The surface that the binder covers on the NIF system FeS cluster assembly NifU C-terminal domain-containing protein from Campylobacterota is largely helical, with loops at its margins. Acidic side chains near the amino terminus lie beside a hydrophobic patch of phenylalanine, alanine, leucine and isoleucine, which is bordered by histidines. The binder, a minibinder of 78 residues, meets this surface mainly with its β-strands. Every structure and outcome described here reflects how a predictive model sees the interface, and none comes from an experiment.

Target sequence: MPFSDEDIYEAVKHHLPVVEEYIKSHGGGMNLLGVKDGNVFIQLIGTCHGCSMSLMTTKMVVERRLKELIHPNLNVINVETGQEGEIPQDLYRG

Starting binder sequence: SPAARREIERLAERLAEVVRRLGEGPDRSVITVPVGNAPVIIRFLYDENDRVRKVRVAADTEEAAIEGLRRVIARLLQ

Folding the sequences together gives this model.
Amino acid sequence: MPFSDEDIYEAVKHHLPVVEEYIKSHGGGMNLLGVKDGNVFIQLIGTCHGCSMSLMTTKMVVERRLKELIHPNLNVINVETGQEGEIPQDLYRG
Amino acid sequence: SPAARREIERLAERLAEVVRRLGEGPDRSVITVPVGNAPVIIRFLYDENDRVRKVRVAADTEEAAIEGLRRVIARLLQ
């Protein structure tokens, strides 16, 4: 897709209130960590302590919304606590 | 195509001029326009004096970029 990581990041940031509505209705939140090669890195918080099924469902909802709002070919990657060393160091972060 | 790229550049500069004339400031940084399967993303870049320095467009096709720019310009001028 012809969208730069900067374009995607700024569009995600712009749409954060809409994307967060679902998460907040379930008692959670999210952090936008950055974008690299069409991958939107986030960290989901407060939805289900230690429950990977709940995080997976929440990530899929976020990804579907961002595909609709920004571009169908982007991907969302949730970075779990303790996995911060596995993300690219050169993420576009604003 | 070279002609489409020139038209995109012209429309982007026209949009920058319209925003400058209207006096809108940095709180307008992104507009998304639903054209085709993927929205057109229009970003306004501001200088240190809060004036539009540049308009950047991201779109799947040159035709979508042109249509997105035209819609925003028309909306702001009505």

In the starting complex, V30 on the binder's first strand rests against target H14. On the second strand, A38 touches target H71, P39 lies against target L69 and I70, and I41 covers target F3 and A11. Binder R43 runs along target E6, D7 and E10, forming salt bridges with E6 and D7. On the third strand, R56 also pairs with target D7, and A58 sits against target F3 and D7. In the following loop, binder D60 hydrogen-bonds to target H71. Each variant is built on, and compared with, the best design so far, called the reference, which is initially the starting design.

The first variant combines V30Y in the first strand with A59E in the third, and it is strongly disfavored by the calculation. In the reference, V30 contacts target H14, while A59 only grazes target P2 and F3. The variant cannot be placed reliably on the target, so its contacts are unknown. A tyrosine may be too large for the site, or a glutamate may be repelled by the acidic surface nearby, but the two effects cannot be separated. Neither replacement is kept.

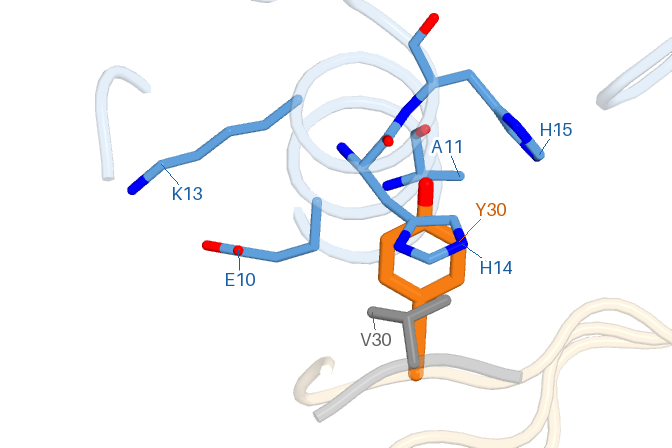
V30Y is shown with the variant laid onto the reference pose, the old side chain in gray, the new one in orange, and target E10, A11, K13, H14 and H15 in blue. These views use one predicted model apiece and draw its polar contacts as dashes; the text goes by what most predictions agree on, which may be fewer bonds.

With A58I and A59F, neighbors on the third strand, predicted affinity falls steeply. A58 lies directly against target F3 and D7, and A59 is at the fringe of the interface. Once both are enlarged, no dependable bound arrangement emerges. The added bulk plausibly holds the strand away from the target's amino-terminal segment, although either replacement could be responsible. The starting design remains the reference.

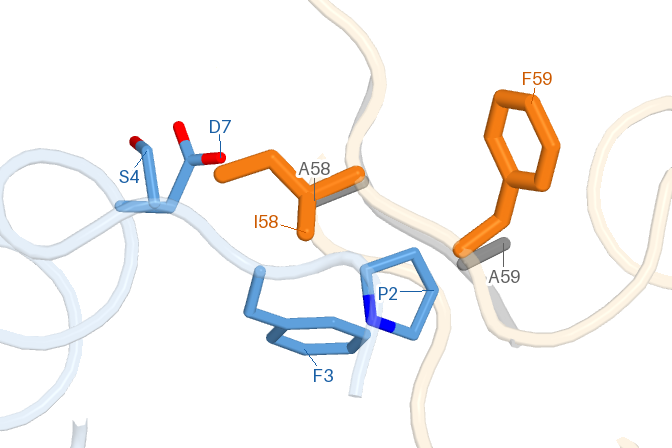
A58I and A59F are superimposed on the reference pose beside target P2, F3, S4 and D7.

The replacement P39A, in the second strand, is expected to help greatly. Whereas the proline leans on target L69 and I70, the alanine contacts target H71. Elsewhere, binder T32 gains a hydrogen bond to target H15, and binder I41 comes against target D7. Proline lacks an amide hydrogen and restricts the backbone, so the smaller alanine may allow a more regular strand and a closer seating of the sheet. This variant becomes the reference.

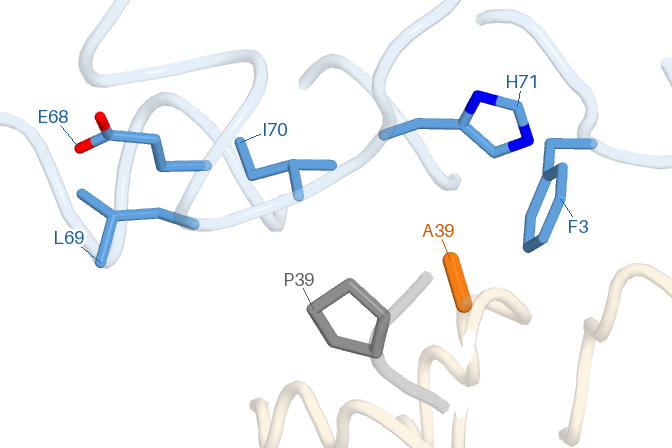
P39A is shown with target F3, E68, L69, I70 and H71.

Further along the same strand, I41N lowers predicted affinity sharply. The isoleucine spans target F3, D7 and A11, whereas the asparagine variant has no reliable placement. Since the two side chains are similar in size, the likely cause is polarity: an amide set against phenylalanine and alanine gives up water and finds few hydrogen-bonding partners in return. I41 is retained.

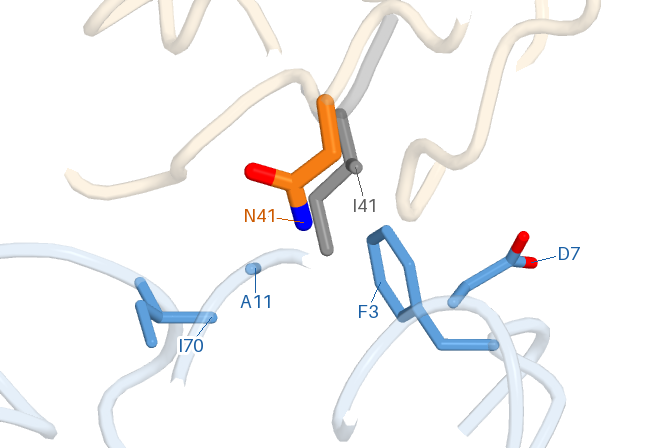
I41N is overlaid on the reference pose, with target F3, D7, A11 and I70.

The variant carrying A39I is heavily disfavored by the calculation. The isoleucine exchanges alanine's contact with target H71 for target L69 and I70, the same partners that proline had. Binder I41 loses target A11, binder R43 loses target E10, and the packing of binder D60 shifts from target H71 to P2. Isoleucine ordinarily suits a strand, so this result suggests that size matters at position 39, beyond any backbone effect of proline. Alanine stays.

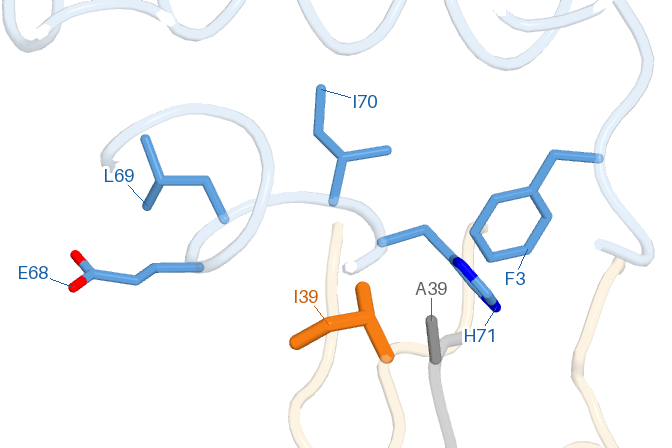
A39I appears beside target F3, E68, L69, I70 and H71.

Predicted affinity rises with P34R, in the first strand. The proline has no persistent contact with the target, but the arginine donates a hydrogen bond to the backbone of target K67. Carbonyl groups near the end of a helix are often free to accept such a bond, and a long, positively charged side chain is well suited to reach them. The gain may come from this bond, from removing a proline from the strand, or from both. P34R joins P39A in the reference.

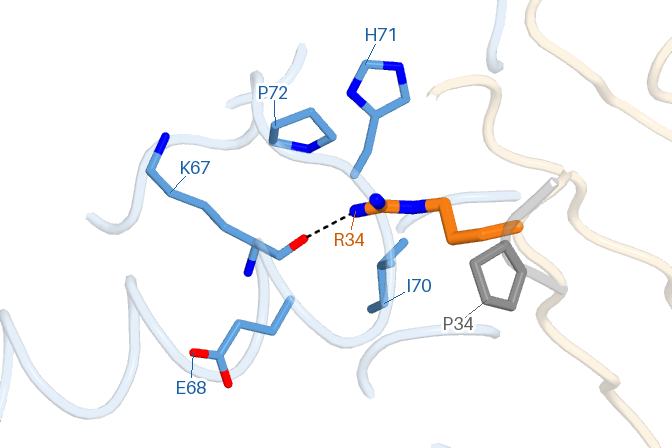
P34R is shown with target K67, E68, I70, H71 and P72.

The pair E24I, in a loop, and V33L, in the first strand, is favored by the calculation. Neither position engages the target steadily before or after replacement, and the only change at the interface is the loss of a contact that binder V30 makes with target A11 in the reference. The contacts therefore do not explain the gain. An effect on the binder's own fold is possible, but it cannot be assigned to either replacement alone. Both are carried forward.

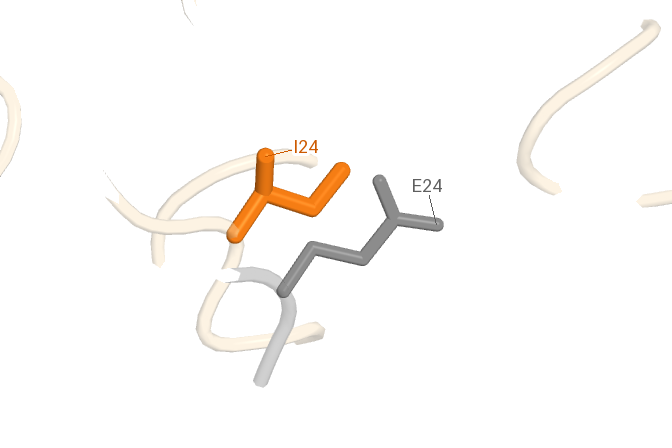
E24I is shown with no target residue close enough to be drawn.

D60E, in the loop after the third strand, is expected to hurt considerably. The aspartate lies against target F3 and H71 and hydrogen-bonds to the latter. Glutamate keeps the interactions with H71 but trades target F3 for P2. Meanwhile, binder T32 loses its hydrogen bond to the backbone of target L69, binder A39 leaves target H71, and binder R43 no longer lies closely against target D7. The charge is unchanged, so the extra methylene group probably displaces the binder as the bond to H71 is maintained. The reference keeps D60.

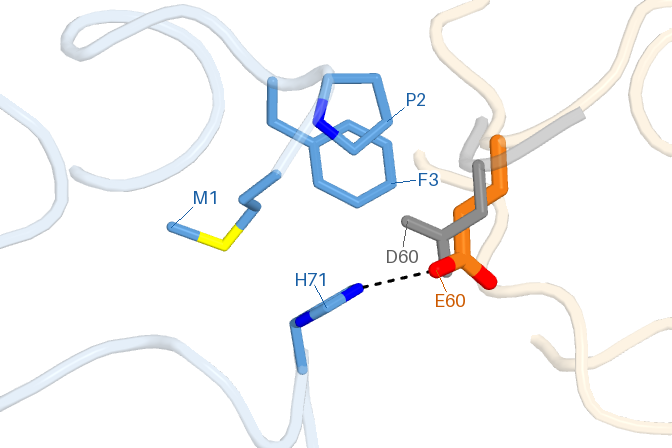
D60E is drawn with target M1, P2, F3 and H71.

On the first strand, V30L leaves predicted affinity essentially unchanged. Valine touches only target H14, while leucine also extends to target E10 and A11. The site evidently has room for a somewhat longer aliphatic side chain, but the wider contact brings no computed advantage, and valine is kept.

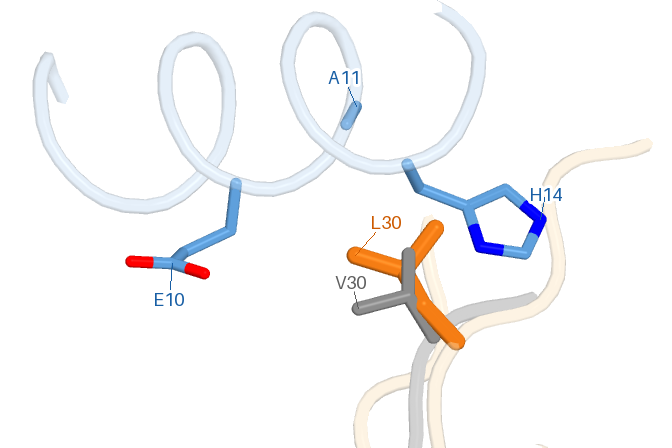
V30L is shown against target E10, A11 and H14.

The calculation is likewise indifferent to T32L, on the same strand. Threonine hydrogen-bonds to target H15 and to the backbone of target L69, whereas leucine makes nonpolar contact with target A11, H15 and I70. Binder V30 regains target A11, and binder D60 loses its packing against target F3 and H71. Hydrophobic contact appears to compensate for the lost interactions, as is reasonable where polar and nonpolar surfaces meet. The reference is unchanged.

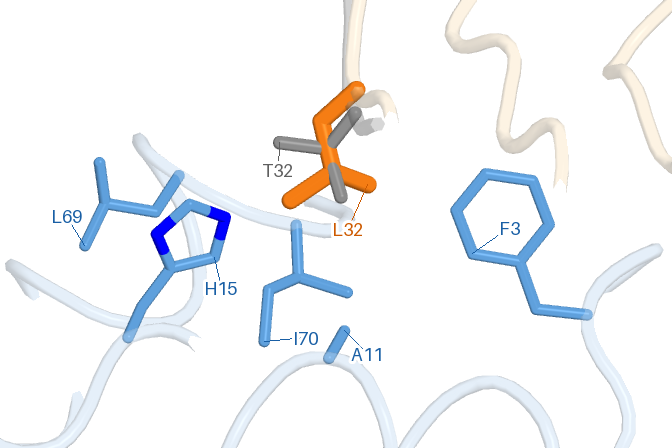
T32L appears among target F3, A11, H15, L69 and I70.

A59M, in the third strand, is expected neither to help nor to hurt. Alanine brushes target F3, methionine is only marginally in contact with target P2 and F3, and the adjacent binder A58 picks up target D7. Position 59 can thus accept a longer, flexible side chain, although this does not establish that the earlier glutamate or phenylalanine is harmless. The replacement is not adopted.

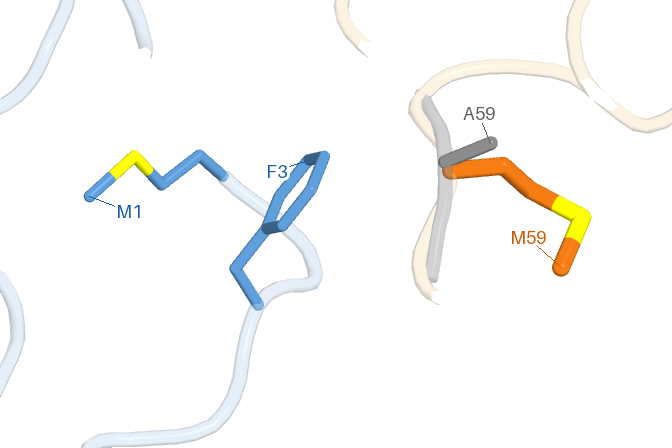
A59M is shown near target M1 and F3.

When A39L is introduced in the second strand, predicted affinity falls by a wide margin. Leucine preserves the contact with target H71 and adds target F3 and I70. However, binder T32 loses its bond to the backbone of target L69, and binder R43 and D60 lose their packing against target D7 and H71, respectively. Proline, isoleucine and leucine all reach target I70 and all fare much worse than alanine, which suggests that a larger residue here wedges the sheet out of its preferred position. A39 is again retained.

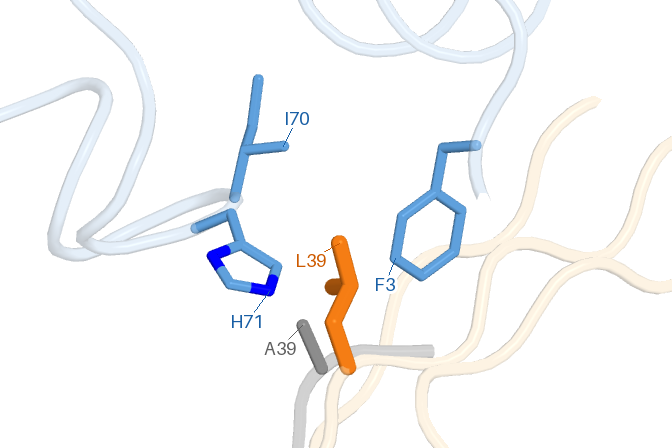
A39L is drawn with target F3, I70 and H71.

With R34L, in the first strand, predicted affinity holds steady. The arginine of the current reference hydrogen-bonds to the backbone of target K67 and E68, while leucine merely skims target E68 and I70. Because these bonds can be given up at no evident cost, the earlier benefit of P34R probably owes more to the removal of proline than to arginine itself. R34 remains in the reference.

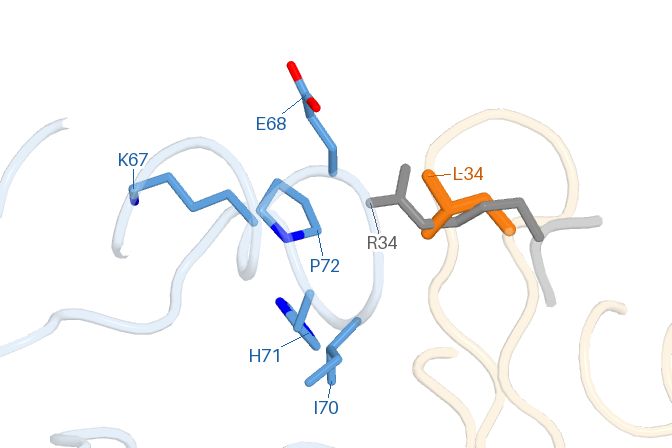
R34L is shown beside target K67, E68, I70, H71 and P72.

The replacement E62V, in the binder's second helix, is neither favored nor disfavored by the calculation. Glutamate and valine both lack a lasting contact with the target, consistent with a position whose charge matters little to the interface. Glutamate is kept.

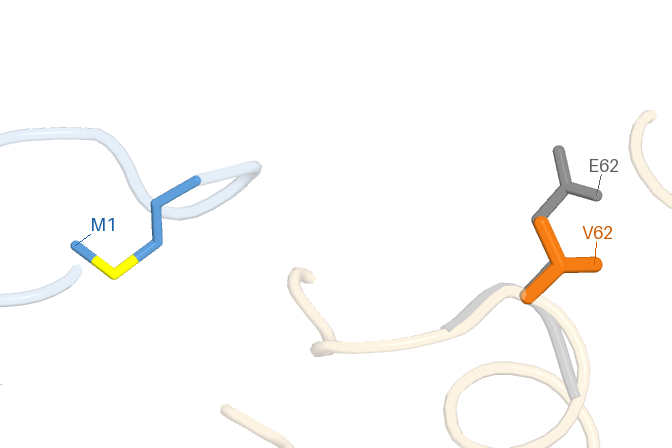
E62V is shown with target M1.

Together, R34F in the first strand and R43V in the second are expected to hurt severely. In the reference, R34 bonds to the backbone of target K67 and E68, and R43 lies across target E6, D7 and E10 with salt bridges to E6 and D7. The variant yields no trustworthy model of the complex. Since position 34 tolerates leucine, the loss of charge pairing at position 43 is the more likely cause, but neither replacement is tested alone and the phenylalanine may contribute. Both arginines stay.

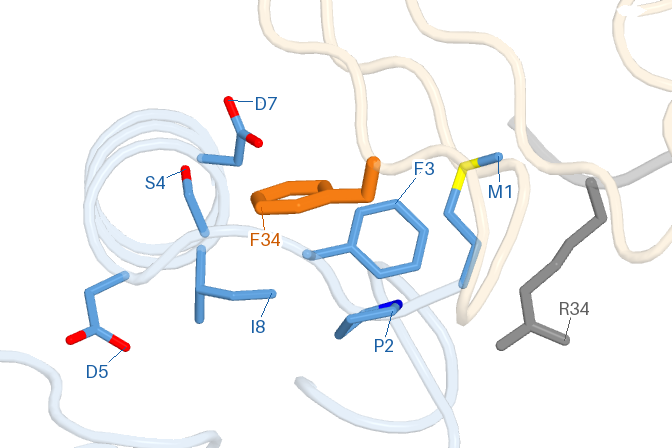
R34F is shown with the variant laid onto the reference pose, in a view that includes target F3, S4, D5, D7 and I8.

R51E, in a binder loop, makes no appreciable difference to predicted affinity. Neither residue has a stable contact with the target, so the reversed charge presumably lies too far from the acidic patch to matter. The reference stands.

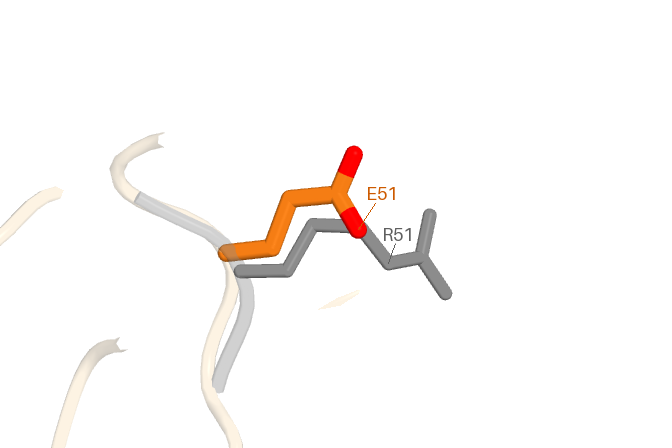
R51E is shown with no target residue near enough to appear.

The best design of the series carries E24I, V33L, P34R and P39A. It is strongly favored over the starting design by the calculation, and its interface is predicted with confidence.

Final binder sequence: SPAARREIERLAERLAEVVRRLGIGPDRSVITLRVGNAAVIIRFLYDENDRVRKVRVAADTEEAAIEGLRRVIARLLQ

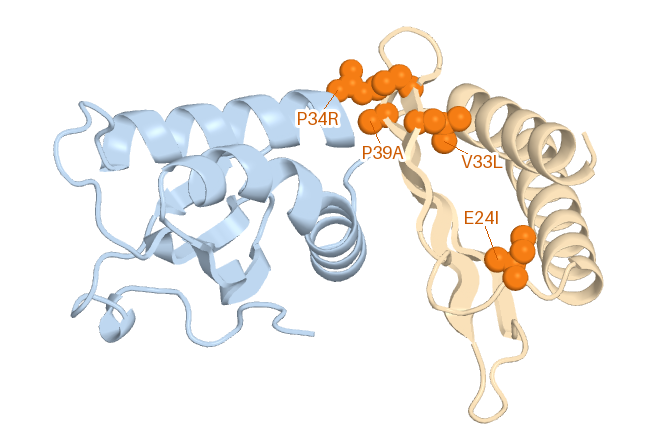
The whole final complex is shown with the target in pale blue, the binder in pale orange, and the side chains that differ from the start as orange spheres.

Against this target, the predictions favor a closely seated sheet with a hydrophobic center and polar contacts on either side. At the center, binder position 41 calls for a nonpolar side chain such as isoleucine over target F3, with alanine at 58 alongside it. On one side, binder R43 and R56 supply positive charge to the acidic patch around target E6 and D7. On the other, target H71 is best met by a small residue at binder position 39 and by aspartate at 60. The first strand is more permissive: valine or leucine serves at 30 against target H14, threonine or leucine at 32 against target H15, and arginine or leucine at 34. Binder I24 and L33 are favored as a pair, for reasons the contacts do not reveal.

The predictions argue against proline at binder positions 34 and 39, a bulky residue at 39, a polar amide at 41 and a longer acid at 60. Tyrosine at 30, added bulk at 58 and the loss of arginine at 43 also warrant caution, although each is seen only alongside another replacement. Extra contact at a single position is no assurance of higher predicted affinity, particularly when it costs contacts elsewhere along the sheet.